# Antibody contacts on a Bacteroidota transcriptional regulator

This site on a Bacteroidota transcriptional regulator mixes greasy and polar chemistry at close quarters. Nonpolar M22, A24, A25 and M28 lie beside acidic E21 and D27, with H36 and H67 flanking them. An antibody Fv has to cover the carbon surface without stranding the charges.

Target sequence: MELRRDVFQAIADPTRRQIIEMLAASDMNMRSVADHFDMSRQAVALHMKVLEACGMLTITRSGREKHCTIIPAKLSEVHAWTEQFRSFWTAKLASLRQLVENGATELPAATVPQPGLHKKRKK

Starting Fv: VH: EVQLQQSGAELVRPGSSVKISCKGSGYGLYILATNWVKQRPGQGLEWIGQIFHLSGIANYNGKFKGKATLTADKSSSTAYMQLSSLTSEDSAVYFCASGSLEIRGVLEFWGQGTSVTVSS VL: DIVLTQSPASLTVSLGQRATISCRASESVESGGTNYLHWYQQKPGQPPKLLIYRGSNLASGIPARFSGSGSRTDFTLTINPVEADDVATYYCQQHLYFPRTFGGGTKLEIK

Predicted complex (target, then binder):
């Protein structure tokens, strides 16, 4: 089976998201990661390989143990994807706030988000 | 400056249970996991376990399996430790501790400690 | 479990002198060139306070007279010069292997 490098596929699985949370809090050896789950060690190892292939973690030999370390930079792709939607919701909340604070029966004229918010692009 | 605030001292009877809280606060707060540490009077430190706030997964030092139960309420940034079937051996100060994203896995922030006294 | 053996258990020094505290791990706590051994100071009635992380890195706000050295299984905390404010118990701690473990502690006193 060819492992995919798509970060969204890698984080779609609840077990892999739990692994990410654990490794974000602290580095662990492979045995410790596997001990947290009610599944075979082989099944956990497959999850770890998906995350490694995606570039979300590294697995390094240290003597007889495999040391696992998260690489958080890959999650920037998920962040960038979600950020394009945040401006939309911010505009919706601002319009709702204006309606509530005015106590009026009319909606503010500026409830429609401006298209082409390209000027908000930044590094 | 992250601060961890623990619940107050407990005086309890043998065989009962107690639940200790640890609430995080402060500028730039981001707690992924809360660790718990036991210290008996005049003695050293023992790691009890940790709880991951988002998933609710806990892992325990084998010495404390069945004794301690760790939970968290992610809506309030509060972690809890319940100690069950208390005996005099459980009389101790209990600390919560957490790390930062910058020096992951290192217990940088500590609560003030919660004294538990088990007396008949 | 990884056993951390501290020596000495108790240490008395004069102000201005060097104090040296040893921590020996039952197995190497090094992985990928990083040592997962940390040092804490605890004064009576207070929680532990991080001094040194990952063998030799000075924690924020800790005076430069504290230093850590060593690797793999043998680690040293050095206080030079010792000041009155350093009266405390010192603990080493590892987190490379589950479960996390602490050394037995070293009490530092000033004569």
């Amino acid at each position: 089976m060819e492992l995919r490098r798509d970060v969204f596929q890698a984080i779609a699985d609840p077990t892999r998201r739990q692994i990410i949370e654990m490794l974000a809090a602290s580095d662990m050896n492979m045995r410790s990661v596997a001990d947290h789950f009610d599944m075979s060690r082989q099944a956990v190892a497959l999850h770890m390989k998906v995350l490694e292939a995606c570039g979300m973690l590294t697995i390094t030999r240290s003597g007889r143990e495999k040391h696992c370390t998260i690489i958080p930079a890959k999650l920037s792709e998920v962040h960038a994807w979600t950020e394009q939607f945040r401006s939309f919701w911010t505009a919706k909340l601002a319009s709702l706030r204006q309606l509530v604070e005015n106590g009026a029966t009319e909606l503010p004229a500026a409830t429609v988000p401006q298209p082409g918010l390209h000027k908000k692009r930044k590094k | 400056e992250v601060q961890l605030q623990q619940s107050g001292a407990e005086l309890v009877r043998p065989g009962s249970s107690v639940k200790i809280s640890c609430k995080g606060s402060g500028y730039g707060l981001y707690i992924l996991a809360t660790n718990w540490v036991k210290q008996r009077p005049g003695q050293g430190l023992e790691w009890i376990g940790q709880i991951f706030h988002l998933s609710g997964i806990a892992n325990y030092n084998g010495k404390f399996k069945g004794k301690a139960t760790l939970t968290a309420d992610k809506s309030s940034s509060t972690a809890y430790m319940q100690l069950s079937s208390l005996t005099s051996e459980d009389s101790a100060v209990y600390f919560c501790a957490s790390g930062s994203l910058e020096i992951r896995g290192v217990l940088e922030f500590w609560g003030q400690g919660t004294s538990v006294t088990v007396s008949s | 479990d990884i056993v951390l053996t501290q020596s000495p258990a108790s240490l008395t020094v004069s102000l201005g002198q060097r104090a040296t505290i040893s921590c020996r791990a039952s197995e190497s706590v090094e992985s990928g060139g990083t040592n997962y051994l940390h040092w804490y100071q605890q004064k009576p009635g207070q929680p532990p306070k991080l001094l040194i992380y990952r063998g030799s890195n000075l924690a924020s706000g800790i005076p430069a007279r504290f230093s850590g050295s060593g690797s793999r299984t043998d680690f040293t905390l050095t206080i030079n010069p010792v000041e009155a404010d350093d009266v405390a118990t010192y603990y080493c701690q590892q987190h490379l292997y589950f479960p996390r473990t602490f050394g037995g502690g070293t009490k530092l006193e000033i004569k």

All structures here are predicted, and every effect on binding is a model's judgment of the interface rather than a measurement. Antibody residues are labelled heavy or light and numbered sequentially along each chain; unlabelled residues belong to the target. Each candidate is made from and compared with the incumbent, the best design so far.

## The S62 edge and the E21 helix

Candidate 1, light E30Y, leaves predicted binding unchanged. The CDR-L1 glutamate has a backbone hydrogen bond with target S62, whereas tyrosine only grazes that residue. The bond appears dispensable, and the starting design remains the incumbent.

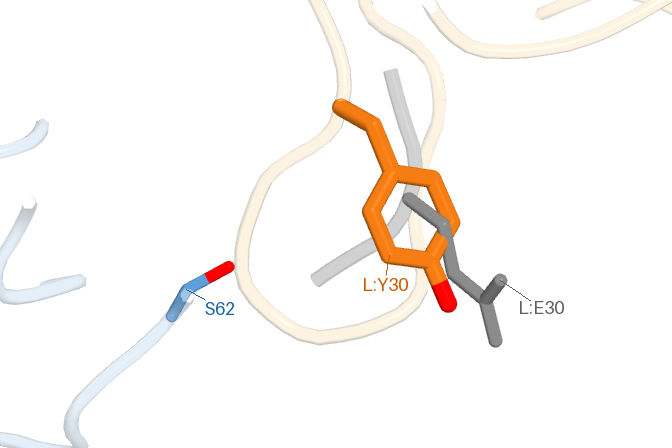
Light E30Y beside target S62, with the old side chain gray, the new one orange and target residues blue. Only one of the repeated predictions is pictured each time, with dashes for its possible hydrogen bonds; the text follows the consensus of the predictions, so the two can differ.

Candidate 2 carries heavy L54N and is expected to neither help nor hurt. In CDR-H2, leucine packs against target E21 and hydrogen-bonds to it through the backbone. Asparagine also packs and hydrogen-bonds there, which looks like an even trade. Leucine stays.

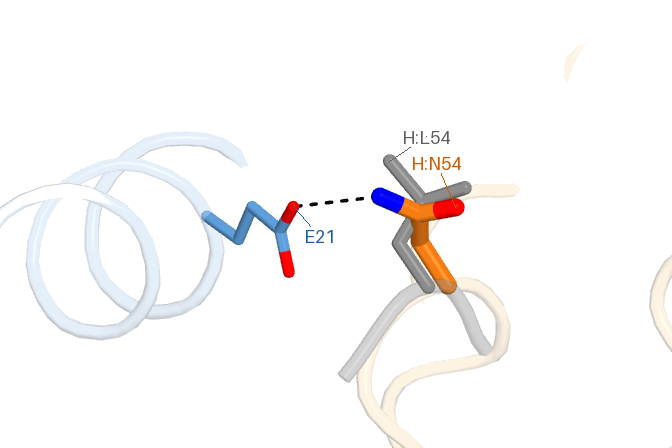
Heavy L54N next to target E21.

With heavy L32K/F52Y/G105V, candidate 3 shows no change in predicted binding. Lysine covers target A24 and A25 as leucine does, plausibly with its hydrocarbon stem. Tyrosine keeps phenylalanine's packing on E21, M22 and A25 but loses M28, and valine gives up glycine's backbone hydrogen bond to A25. Gains and losses could be cancelling, and the set is not adopted.

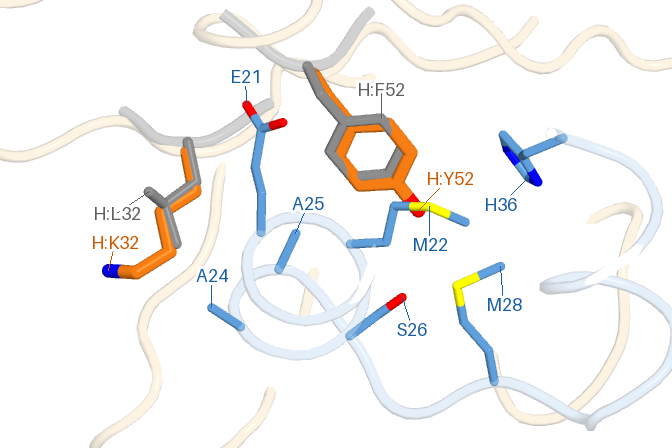
Heavy F52Y and L32K among target E21, M22, A24, A25, S26, M28 and H36.

Candidate 4 combines heavy F52V/S55Y with light H95Q, and predicted binding is again level. The smaller valine reaches only target E21. Tyrosine replaces serine's hydrogen bonds to E21 with packing on Q18 and E21, while glutamine gains a hydrogen bond to S26. New contacts may offset the lost ones, and the incumbent stands.

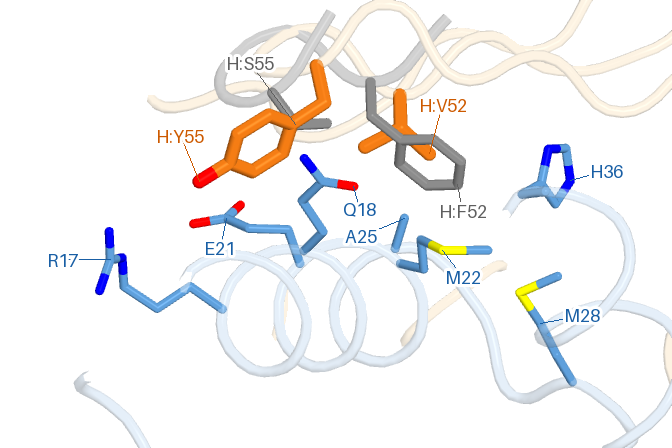
Heavy F52V and S55Y with target R17, Q18, E21, M22, A25, M28 and H36.

## The CDR3 loops and the A24–A25 patch

Light Y97S, candidate 5, is predicted to make no difference. The CDR-L3 tyrosine rests on target E65, while serine merely brushes N29 and R31, and neighbouring light F98 picks up M28. The ring at light 97 seems unnecessary, but the mutation is not kept.

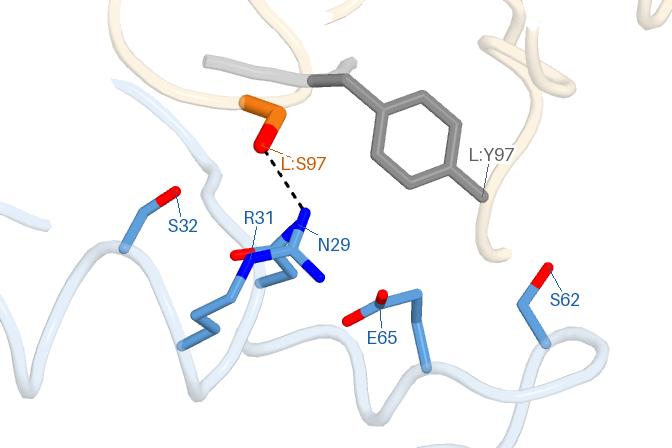
Light Y97S near target N29, R31, S32, S62 and E65.

Candidate 6, heavy G105V alone, is predicted to improve binding and becomes the incumbent. The contacts do not explain why: this CDR-H3 position loses its backbone hydrogen bond to target A25, valine finds no stable partner, and heavy S55 loses its backbone bond to E21. Valine may restrain a loop that glycine leaves flexible. The same mutation brings no net gain in candidate 3, so its companions there may mask it.

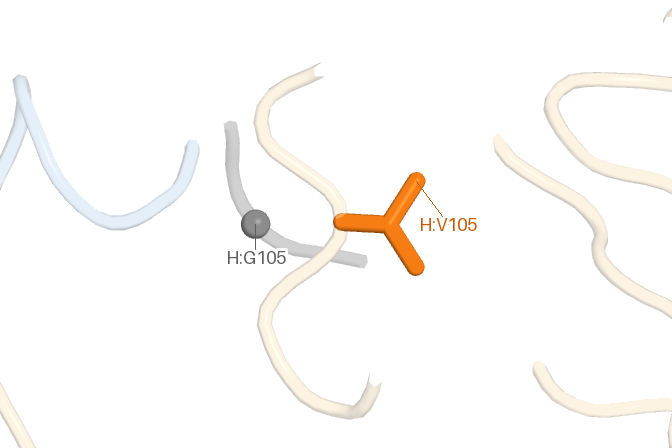
Heavy G105V, with the old binder laid onto the new pose and no target residue near enough to draw.

Candidate 7 introduces heavy L32P, which is expected to hurt. Leucine in CDR-H1 covers target A24 and A25, but with proline the model cannot place the antibody reliably, so the new contacts are unknown. Proline may distort the loop or lack the reach that leucine and lysine share. It is discarded.

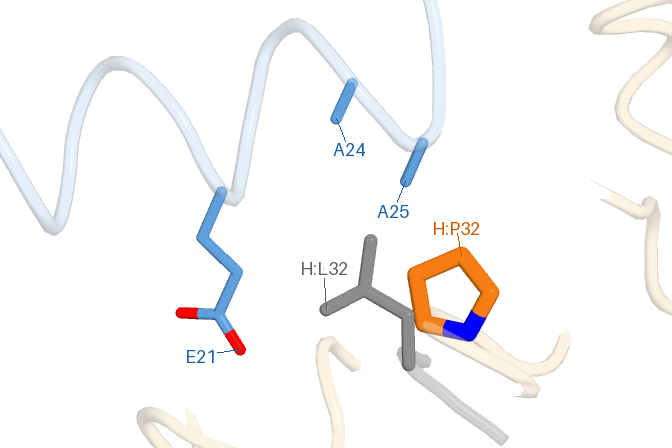
Heavy L32P with target E21, A24 and A25.

For candidate 8, heavy S55N/L101T with light S31A, predicted binding is reduced. Asparagine retains a hydrogen bond to target E21 and adds packing on Q18. Threonine, like leucine, only skims A24, and alanine settles more closely on H67. Heavy R104 loses its hydrogen bond to the A24 backbone. No single mutation can be blamed, and the set is dropped.

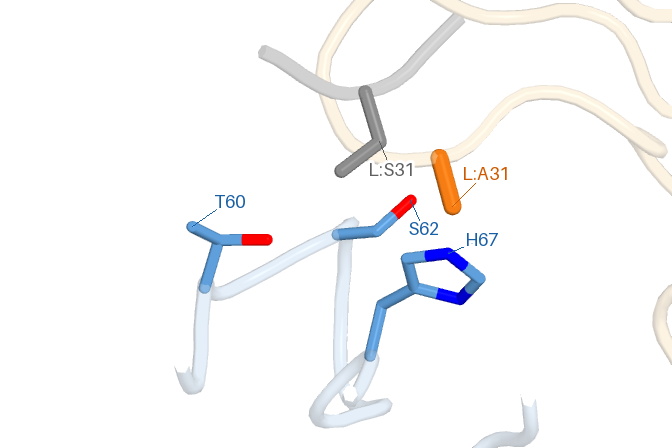
Light S31A beside target T60, S62 and H67.

## CDR-H2 and the M22 surface

Candidate 9, heavy F52L with light S31A/Y97E, is expected to help and takes over as incumbent. Leucine preserves the packing on target E21 and M22, alanine packs on H67, and glutamate makes no lasting contact where tyrosine grazed N29 and E65. The pose shifts: heavy L54 and S55 regain backbone hydrogen bonds to E21, while heavy R104 loses its bonds to the L23 and A24 backbone. Better seating on E21 may explain the gain, but the credit belongs to the whole set.

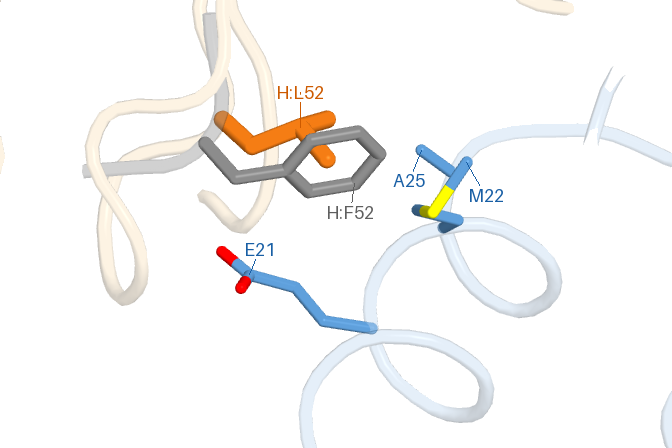
Heavy F52L against target E21, M22 and A25.

Predicted binding is improved in candidate 10, heavy Q50W, which becomes the incumbent. Glutamine hardly reaches target A25. Tryptophan spreads over M22, A25, S26 and M28 and hydrogen-bonds to H36. The indole probably suits this spot because it offers a broad nonpolar face to the methionines and an NH to the histidine.

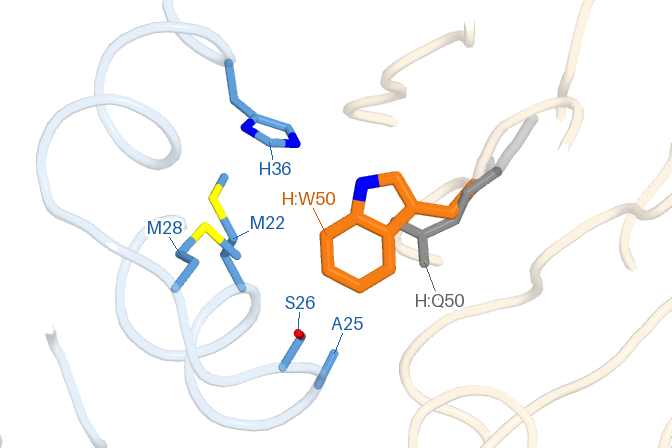
Heavy Q50W among target M22, A25, S26, M28 and H36.

## The helical face and the D27–H67 strands

Candidate 11, heavy I57L with light Y36G/L96N, is predicted to impair binding and is set aside. Isoleucine packs on target Q18, H36 and F37, while leucine holds only F37. Glycine removes the tyrosine's packing and hydrogen bonds with D27 and H67, and asparagine swaps a faint touch on H67 for one on N29. Contact thins on both chains, so this candidate alone cannot locate the cost.

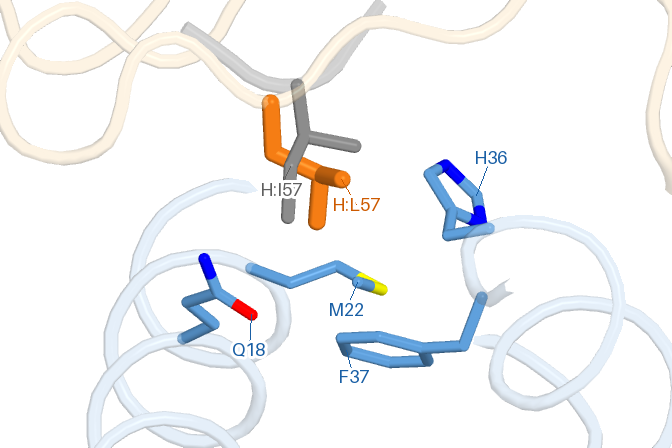
Heavy I57L with target Q18, M22, H36 and F37.

Heavy S55P reduces predicted binding in candidate 12, so serine stays. Proline still packs on target Q18, but with neither a hydroxyl nor a backbone NH it loses the hydrogen bonds to E21. Heavy L52 and L54 also lose contacts with E21. Since tyrosine is tolerated here in candidate 4, albeit with other mutations, disruption of the loop may matter as much as the missing bonds.

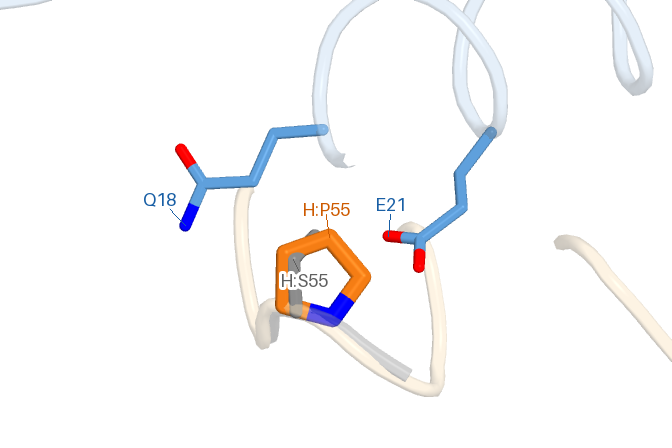
Heavy S55P near target Q18 and E21.

Candidate 13 joins heavy Y27A/L29F to light L96M, with predicted binding unchanged. Neither heavy position has a steady target contact before or after. Methionine packs on target H67, which leucine only brushes, to no evident benefit. The incumbent is retained.

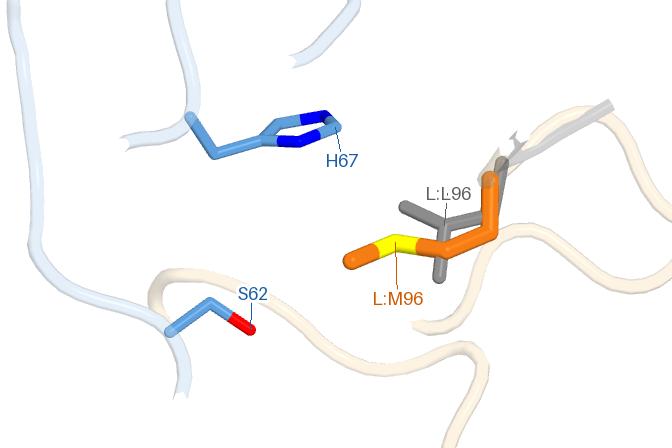
Light L96M beside target S62 and H67.

Candidate 14, heavy S55H/L101V with light Y36E, is expected to hurt badly and is rejected. Histidine keeps Q18 packing and a hydrogen bond to target E21 but loses the backbone bond, and valine largely withdraws from A24. Glutamate forfeits the tyrosine's contacts and puts a negative charge beside D27. Repulsion is a likely contributor, though it is not tested alone.

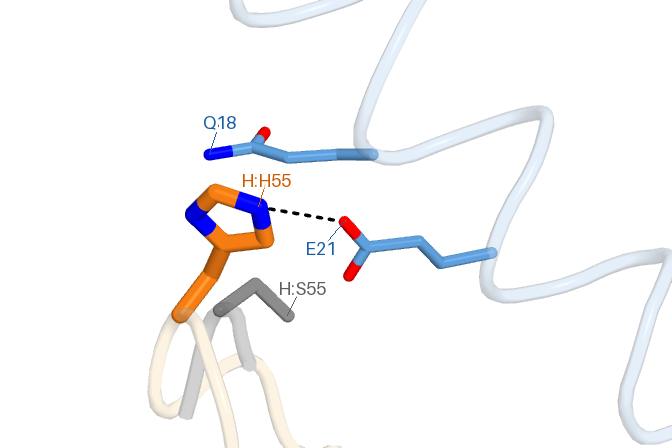
Heavy S55H with target Q18 and E21.

Candidate 15 is light Y36G by itself, and it is predicted to impair binding. The CDR-L1 tyrosine packs against and hydrogen-bonds to target D27 and H67, and glycine replaces none of this. The loss could be enough to account for candidate 11 as well. Tyrosine stays.

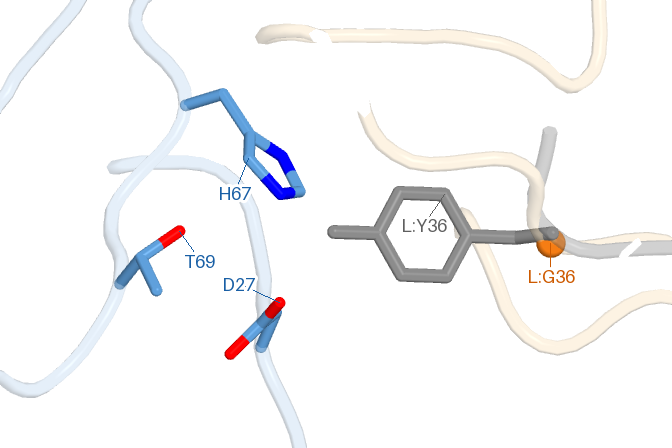
Light Y36G near target D27, H67 and T69.

## The assembled interface

Candidate 10 is the best design overall, carrying heavy Q50W/F52L/G105V and light S31A/Y97E. Its interface is confidently modelled, and its predicted binding is greatly improved over the start.

Final Fv: VH: EVQLQQSGAELVRPGSSVKISCKGSGYGLYILATNWVKQRPGQGLEWIGWILHLSGIANYNGKFKGKATLTADKSSSTAYMQLSSLTSEDSAVYFCASGSLEIRVVLEFWGQGTSVTVSS VL: DIVLTQSPASLTVSLGQRATISCRASESVEAGGTNYLHWYQQKPGQPPKLLIYRGSNLASGIPARFSGSGSRTDFTLTINPVEADDVATYYCQQHLEFPRTFGGGTKLEIK

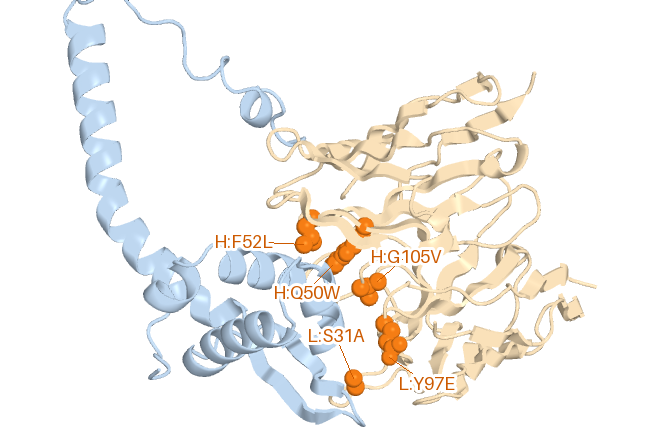
The final complex, with the target pale blue, the binder pale orange and side chains that differ from the start as orange spheres.

The predictions favor a large aromatic with a hydrogen-bond donor at heavy 50, covering target M22 and M28 and reaching H36. They also favor tyrosine at light 36, bridging D27 and H67, and valine over glycine at heavy 105, apparently for an indirect reason. Target E21 is met by hydrogen bonds from heavy 53–55, with serine at 55. Nonpolar side chains at heavy 32, 52, 57 and 101 and light 98 cover the helical face, and heavy R104 pairs with D27, although most of these are not tested singly. Light 30 and 97 and heavy 54 accept the substitutions tried. The models argue against proline at heavy 32 or 55, against stripping the side chain from light 36 and, less certainly, against placing an acid next to target D27.